The target is the bleomycin resistance protein from Bacteroidota.

Target sequence: MKCNKTIPILRIFDYDKAIEFYVNWLGFKIDWEYPLEKNSPVYIQVSLNGLELHLSEHHGDSAPGAHVYVDCVGLKEFHKEITAKNYKYNSPGLEETFHGTWAVTINDPFFNRITFNEERN

Starting antibody Fv, numbered sequentially along each chain: VH: QVQLVQSGAEVKKPGASVKVSCKASGYSRFPNLNHWVRQAPGQGLEWMGRIFLLRGWTKYAPRLQDRVTMTRDTSTSTVYMELSSLRSEDTAVYYCAREWFRKRSDSVYLEYWGQGTTVTVSS VL: DVVMTQSPLSLPVTLGQPASISCKSSQSLDDDDRYSYLNWFQQRPGQSPRRLIYKADIRDSGVPDRFSGSGSGTDFTLKISRVEAEDVGVYYCMQDADGIFTFGQGTRLEIK

Computed backbone of the complex, before any changes:
């Protein structure tokens, strides 16, 4: 067996709030979305610089309150970009961990958390 | 270029089942929704149902839901349609058609069609 | 179920003349404010169907501009401004609004 990538499935409860948070603020792009009929639960793939997530309104797909930990580079630039947008519901800090990394933790409207982590130096 | 290649023609007796395959050649970074549409000789098009290849979620035409089953194999990009309890009126050409998902506002339905599979139910 | 009704069912046309095909649905196919869930397909003799128009009036890639779609609500029209010999075939409207797709009966276009 060879694994190619991991795609977390995060529980969401509102399409518009998910788009506001992930796309309009954090800068994810929508790769595709699955709504064939009105009032059906949505299932969406979003991506940001190699990170792919699935966002699901389907109640069996994931528990709310998931935490995704992402190793990355360029975190300071990303933090500046999202801070400059002055998003009214979240203003995460860029923090130095005791392990000598930089980290930004962001809470979505559905109690999911994403921690972006970058090794220093 | 996406091409949909279906399995070959079938001759079946009433009461039997038939399973038709449809394989995509080529890649898309978008997941797809595969539809099956049939056409009896000299008749119009009838939608049979669809399957979301990624999750295996199905929806069937109400008139066929008791007899049709759609499955998929994501590793080969192949979908299957099985129709059971065949009757002479099931004699038709069976088409697969796929659509690639995008944003809701950009949805493009039944963009690619297979060549068709003739199923003959002879008494 | 949504019922789709086409007229005429048979449409003989002289080459170079316009053609018009009507499609009526038993329910509105409109999105709230933006577009209608209606498609037009062409099936040439011996071939698989080919999509011409989606969202009532948007031509698919590679479809000649002599084809146009119009309409909203329950009434839709496919027009061919100047019929060519290659346009012979059967034309279908299809609704996709409720996750159950329904085709019209088809309109057979023939050259007189």
């Amino acid at each position: 067996m060879k694994c190619n990538k991991t795609i977390p499935i995060l529980r969401i409860f509102d399409y518009d709030k998910a788009i506001e948070f992930y796309v309009n603020w954090l800068g994810f792009k929508i790769d595709w979305e699955y709504p064939l009929e009105k009032n059906s639960p949505v299932y969406i793939q979003v991506s940001l610089n190699g990170l792919e997530l699935h966002l699901s309104e389907h109640h069996g797909d994931s528990a709310p309150g998931a935490h995704v930990y992402v190793d990355c580079v360029g975190l300071k630039e990303f933090h500046k970009e999202i801070t400059a947008k002055n998003y009214k519901y979240n203003s995460p800090g860029l923090e130095e961990t005791f392990h000598g990394t930089w980290a930004v933790t962001i809470n979505d409207p559905f109690f999911n958390r994403i921690t972006f982590n970058e090794e220093r130096n | 270029q996406v091409q949909l290649v279906q399995s070959g023609a079938e001759v079946k007796k009433p009461g039997a089942s038939v399973k038709v395959s449809c394989k995509a050649s080529g890649y898309s970074r978008f997941p797809n929704l595969n539809h099956w549409v049939r056409q009896a000789p000299g008749q119009g098009l009838e939608w049979m149902g669809r399957i979301f290849l990624l999750r295996g979620w199905t929806k069937y035409a109400p008139r066929l839901q008791d007899r049709v089953t759609m499955t998929r194999d994501t590793s080969t990009s192949t979908v299957y349609m099985e129709l059971s309890s065949l009757r002479s009126e099931d004699t038709a050409v069976y088409y697969c058609a796929r659509e690639w998902f995008r944003k809701r506002s950009d949805s493009v339905y039944l963009e690619y069609w297979g060549q068709g599979t003739t199923v003959t139910v002879s008494s | 179920d949504v019922v789709m009704t086409q007229s005429p069912l048979s449409l003989p046309v002289t080459l170079g003349q316009p053609a018009s095909i009507s499609c009526k649905s038993s329910q509105s196919l409109d999105d709230d404010d933006r577009y209608s869930y209606l498609n037009w397909f062409q099936q040439r003799p011996g071939q698989s169907p080919r999509r011409l128009i989606y969202k009532a009036d948007i031509r698919d890639s590679g479809v000649p501009d002599r084809f146009s779609g119009s309409g909203s609500g329950t009434d839709f029209t496919l027009k061919i401004s100047r019929v060519e010999a290659e346009d012979v075939g059967v034309y279908y409207c299809m609704q996709d609004a409720d996750g159950i797709f329904t085709f019209g009966q088809g309109t057979r276009l023939e050259i007189k």

Every structure and outcome here reflects a prediction of the interface, not a laboratory measurement.

## Candidate 1: heavy Lys103 to Arg

Heavy Lys103, in CDR-H3, only grazes target Ile30 and Glu33. With Arg in its place, the modelled complex seems about as tightly bound. Arg rests against target Ile30, and heavy Phe52 picks up target Trp32, but exchanging one long cation for another apparently adds little. The starting design remains the baseline.

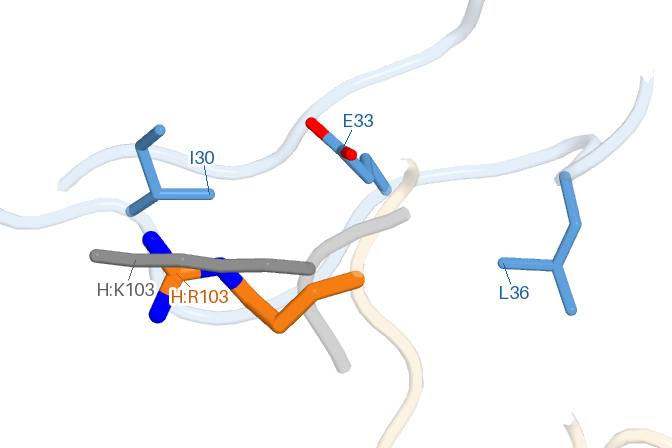
Heavy Lys103 to Arg, with the old side chain gray, the new one orange, and target Ile30, Glu33 and Leu36 blue. Only one of the repeated predictions is pictured each time, with dashes for its possible hydrogen bonds; the text counts only contacts that most of the models share.

## Candidate 2: heavy Phe52 to Pro, light Asp98 to Leu

Heavy Phe52, in CDR-H2, lies against target Tyr34, while light Asp98, in CDR-L3, brushes target Glu37. Computationally, this candidate binds far less favorably than the baseline. No reliable bound arrangement emerges. Proline may remove aromatic packing and distort the loop, though the two changes cannot be separated.

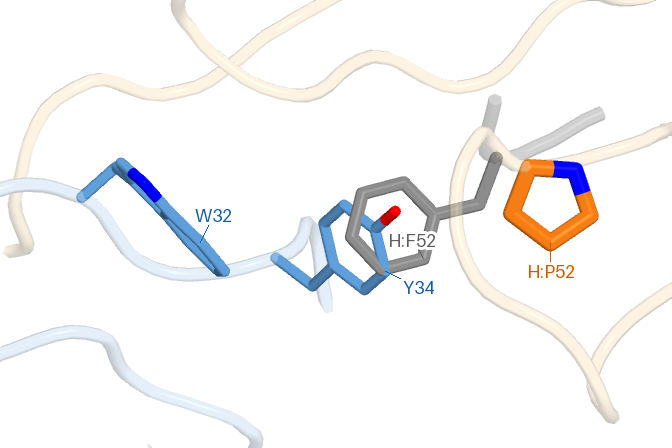
Heavy Phe52 to Pro, beside target Trp32 and Tyr34.

## Candidate 3: heavy Trp57 to Tyr

Heavy Trp57, in CDR-H2, contacts target Tyr34, Tyr43 and His58. The predicted verdict on Tyr is improved binding, and the change enters the baseline. Tyr still meets target Tyr34 and His58 and adds a hydrogen bond to Asp61, while heavy Arg104 gains one to the backbone of target Pro35. A phenol probably suits this site by offering both an aromatic face and a hydroxyl for the nearby carboxylate.

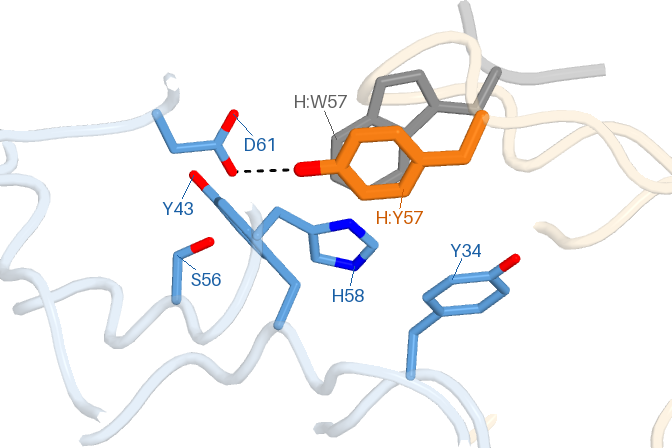
Heavy Trp57 to Tyr, among target Tyr34, Tyr43, Ser56, His58 and Asp61.

## Candidate 4: light Asp96 to Tyr

Light Asp96, in CDR-L3, has only marginal contact with target Glu37. Per the model, Tyr probably boosts affinity, and it is carried forward. Its own contact is just as marginal, but heavy Tyr109 gains hydrogen bonds to target Glu37 and the Leu36 backbone, while heavy Lys103 leaves target Ile30. The benefit may be indirect, through support for CDR-H3 or removal of a negative charge near an acidic target residue.

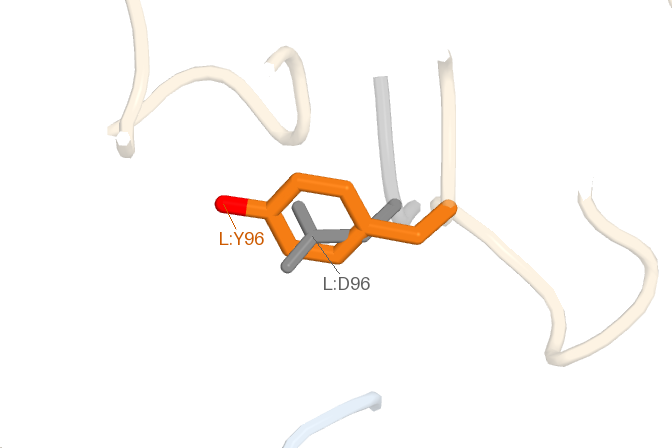
Light Asp96 to Tyr, with no target residue close enough to draw.

## Candidate 5: heavy Pro31 to Asn, heavy Arg55 to Met

Heavy Pro31, in CDR-H1, sits against target Trp32. Heavy Arg55, in CDR-H2, lies along target Tyr43 and forms a salt bridge with Asp61. The double change compromises predicted affinity and is dropped. Both new residues keep their aromatic neighbors, but Met cannot form the salt bridge, a plausible cost. Elsewhere, two heavy-chain phenylalanines reach target Trp32, target Glu37 switches partners, and light Asp33 loses its salt bridge to target Lys38.

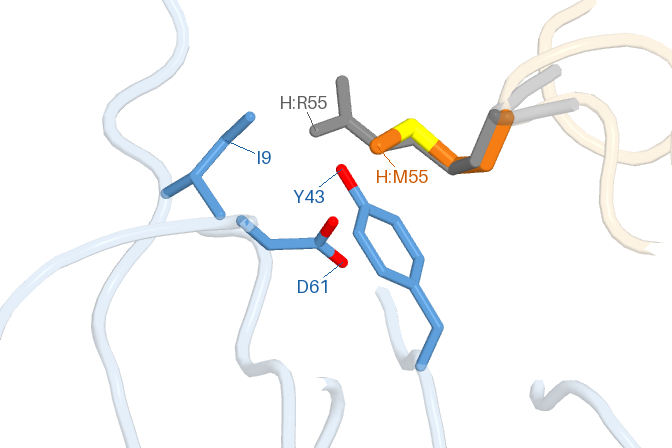
Heavy Arg55 to Met, near target Ile9, Tyr43 and Asp61.

## Candidate 6: heavy Arg104 to Met, light Asp98 to Ala

Heavy Arg104, in CDR-H3, contacts target Tyr15, holds Glu33 through a salt bridge and a backbone hydrogen bond, and bonds to the Pro35 backbone. Light Asp98 skims target Glu37 and Ser40. With both changes, the modelled complex seems more loosely bound than the baseline. Met only grazes target Glu33, Pro35 and Leu36, Ala makes no lasting contact, and heavy Tyr109 loses hydrogen bonds to target Leu36 and Glu37. Losing the arginine's polar network is the likelier cause, although neither change is tested alone.

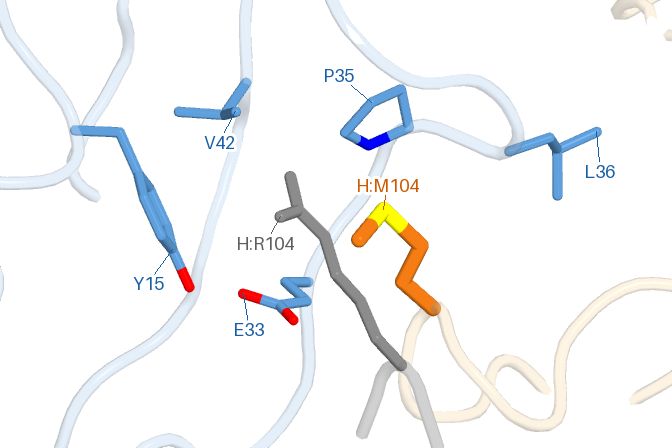
Heavy Arg104 to Met, with target Tyr15, Glu33, Pro35, Leu36 and Val42.

## Candidate 7: heavy Arg55 to Met

Heavy Arg55, the partner of target Tyr43 and Asp61, now changes alone. Computationally, the binder carrying Met compares unfavorably with the baseline. Met keeps target Tyr43 but gives up the Asp61 salt bridge, and light Asp33 again parts from target Lys38. This change thus carries a penalty by itself, suggesting that hydrophobic contact cannot replace the charge pair.

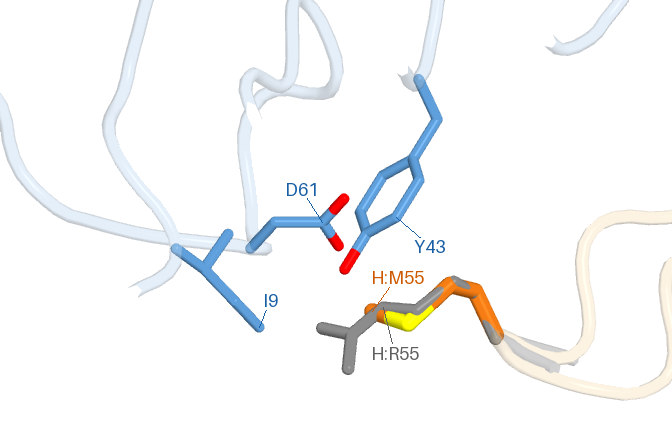
Heavy Arg55 to Met, alongside target Ile9, Tyr43 and Asp61.

## Candidate 8: heavy Arg55 to Tyr

An aromatic ring replaces the same arginine beside target Tyr43 and Asp61. The computed verdict is greatly reduced binding, so the baseline stands. The binder cannot be placed with confidence, leaving no contacts to interpret. Tyr lacks the charge, as Met does, and its rigid ring may be harder to accommodate.

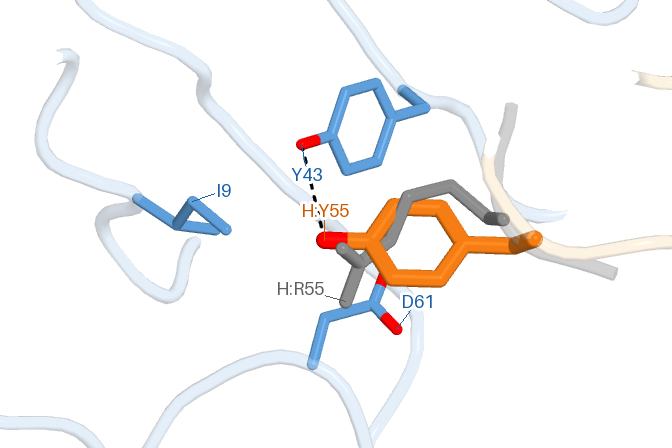
Heavy Arg55 to Tyr, near target Ile9, Tyr43 and Asp61.

## Candidate 9: heavy Phe101 to Arg

Heavy Phe101, in CDR-H3, covers target Glu33, Tyr34, Pro35 and Leu36. Per the model, Arg probably lowers affinity, and it is not kept. Of those four contacts, only the one to Leu36 survives. Despite the nearby glutamate, this surface appears to prefer a nonpolar partner.

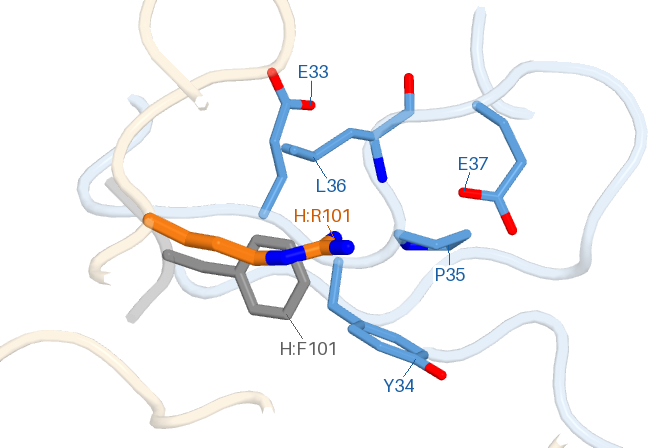
Heavy Phe101 to Arg, along the target stretch from Glu33 to Glu37.

## Candidate 10: heavy Tyr57 to Thr

Heavy Tyr57 nestles among target Tyr34, Tyr43, His58 and Asp61, hydrogen bonding to the last. The change to Thr severely compromises predicted affinity and is discarded. No trustworthy pose results, but Thr is presumably too short to fill the aromatic site or reach the carboxylate.

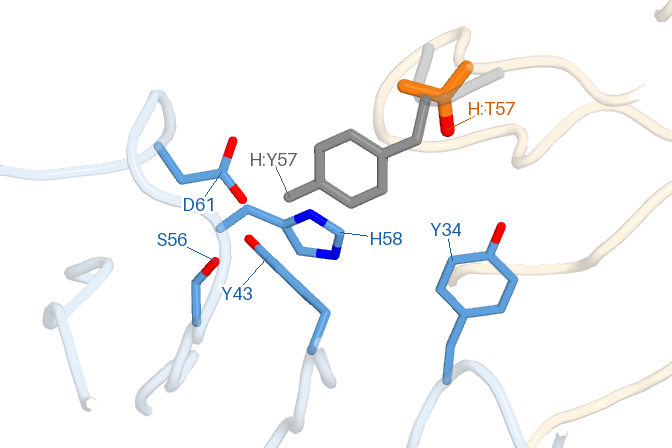
Heavy Tyr57 to Thr, among target Tyr34, Tyr43, Ser56, His58 and Asp61.

## Candidate 11: heavy Leu33 to Val, heavy Phe101 to Leu

Heavy Leu33, in CDR-H1, touches target Tyr34, and heavy Phe101 spans target Glu33 to Leu36. With both changes, the modelled complex seems more tightly bound, and it becomes the baseline. Val retains target Tyr34, while Leu meets Trp32, Glu33, Tyr34 and Leu36. Heavy Arg50 gains a hydrogen bond to target Tyr34, and heavy Phe52 and Lys103 reach target Trp32 and Ile30, respectively, although heavy Tyr109 loses its bond to the target Leu36 backbone. Smaller hydrophobic residues may let the loops settle closer, but neither change can be credited alone.

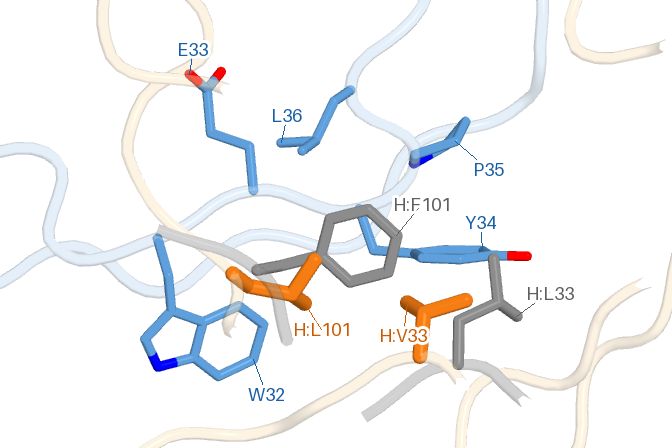
Heavy Phe101 to Leu and heavy Leu33 to Val, with the target stretch from Trp32 to Leu36.

## Candidate 12: heavy Arg55 to Tyr

In the updated baseline, heavy Arg55 still engages target Tyr43 and Asp61. Computationally, the binder carrying Tyr binds much less favorably, and Arg stays. The ring touches target Tyr43 but makes no salt bridge, and heavy Phe52 and Tyr57 both lose that target tyrosine. Disturbed neighbors may explain why Tyr costs more than the flexible Met.

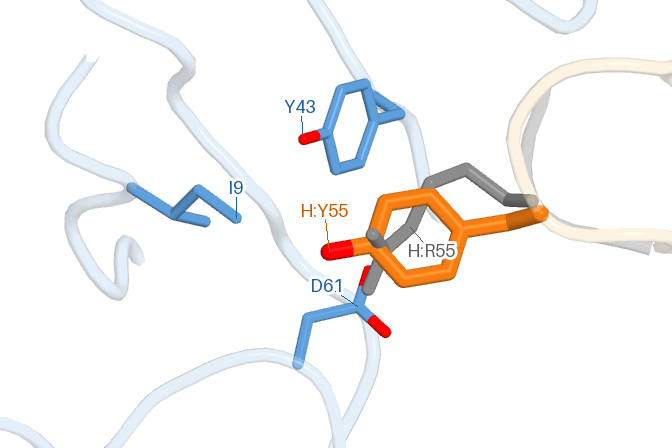
Heavy Arg55 to Tyr, beside target Ile9, Tyr43 and Asp61.

## Candidate 13: heavy Tyr57 to His, light Asp33 to Phe

Heavy Tyr57 contacts target Tyr34, Tyr43 and His58 and bonds to Asp61, while light Asp33, in CDR-L1, just reaches target Lys38. The predicted verdict on the pair is reduced binding relative to the baseline. His hydrogen bonds to target His58 and Asp61 but loses both tyrosines. Phe finds no stable partner, and light Asp31 loses its salt bridge to target Lys38. Either loss could contribute.

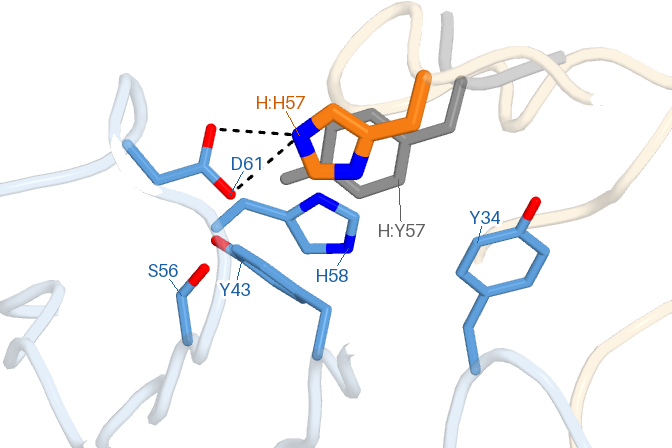
Heavy Tyr57 to His, with target Tyr34, Tyr43, Ser56, His58 and Asp61.

## Candidate 14: heavy Phe52 to Ile, heavy Leu101 to Asp

Heavy Phe52 touches target Trp32, Tyr34 and Tyr43, and heavy Leu101 touches target Trp32, Glu33, Tyr34 and Leu36. Per the model, these changes probably lower affinity sharply, and neither is kept. Ile contacts only target Tyr34 and Pro35, Asp holds no steady contact, and heavy Arg50 loses its bond to target Tyr34. Lost aromatic packing and repulsion from target Glu33 are both plausible causes.

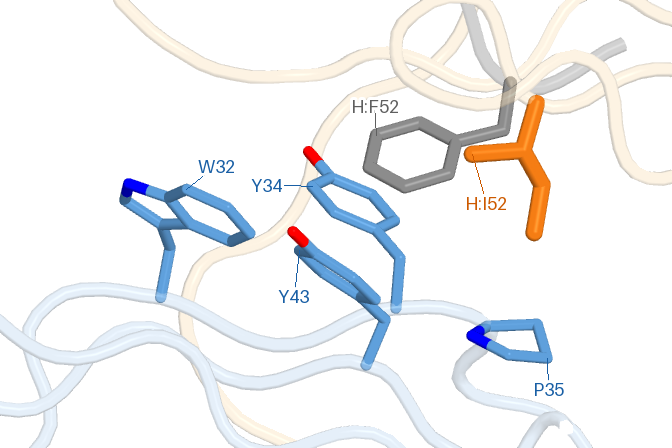
Heavy Phe52 to Ile, near target Trp32, Tyr34, Pro35 and Tyr43.

## Candidate 15: light Asp98 to Asn

Light Asp98 sits at the rim, faintly touching target Glu37. The change to Asn largely spares predicted affinity, and the baseline is retained. Asn makes the same faint contact, so charge here seems to matter little.

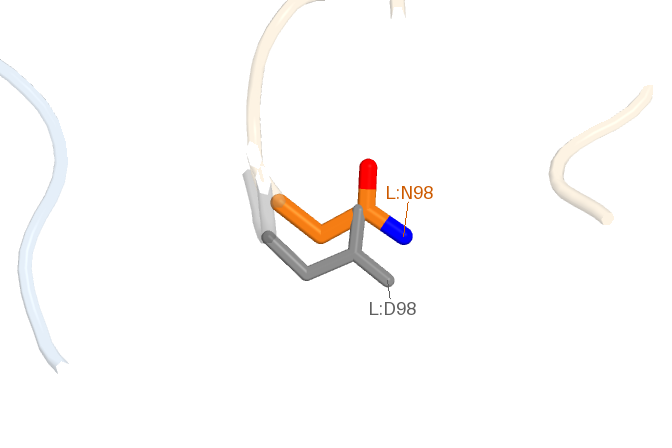
Light Asp98 to Asn, with no target residue near enough to show.

## What the target favors

The best design is candidate 11, which combines heavy Leu33 to Val, heavy Trp57 to Tyr, heavy Phe101 to Leu and light Asp96 to Tyr. It is predicted to bind far better than the start, through a confidently modelled interface.

Final sequence: VH: QVQLVQSGAEVKKPGASVKVSCKASGYSRFPNVNHWVRQAPGQGLEWMGRIFLLRGYTKYAPRLQDRVTMTRDTSTSTVYMELSSLRSEDTAVYYCAREWLRKRSDSVYLEYWGQGTTVTVSS VL: DVVMTQSPLSLPVTLGQPASISCKSSQSLDDDDRYSYLNWFQQRPGQSPRRLIYKADIRDSGVPDRFSGSGSGTDFTLKISRVEAEDVGVYYCMQYADGIFTFGQGTRLEIK

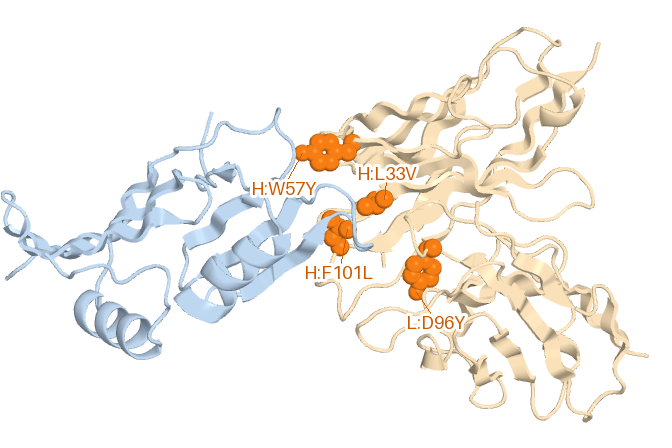
The whole final complex, with the target pale blue, the binder pale orange, and side chains that differ from the start as orange spheres.

The predictions favor a heavy chain that covers target Trp32, Tyr34, Leu36 and Tyr43 while pairing with the surrounding acids. In CDR-H2, that means aromatic Phe at heavy 52, cationic Arg at heavy 55 for target Asp61, and Tyr at heavy 57 for both packing and hydrogen bonding. Compact hydrophobic residues work together at heavy 33 and 101, and heavy Arg104 anchors target Glu33 and the Pro35 backbone. The evidence for heavy 52 and 104 comes only from paired changes.

At the periphery, the predictions prefer Tyr at light 96 and tolerate conservative changes at heavy 103 and light 98. They argue against neutralizing heavy 55, especially with a bulky ring, shrinking heavy 57 below tyrosine, or placing a charge at heavy 101.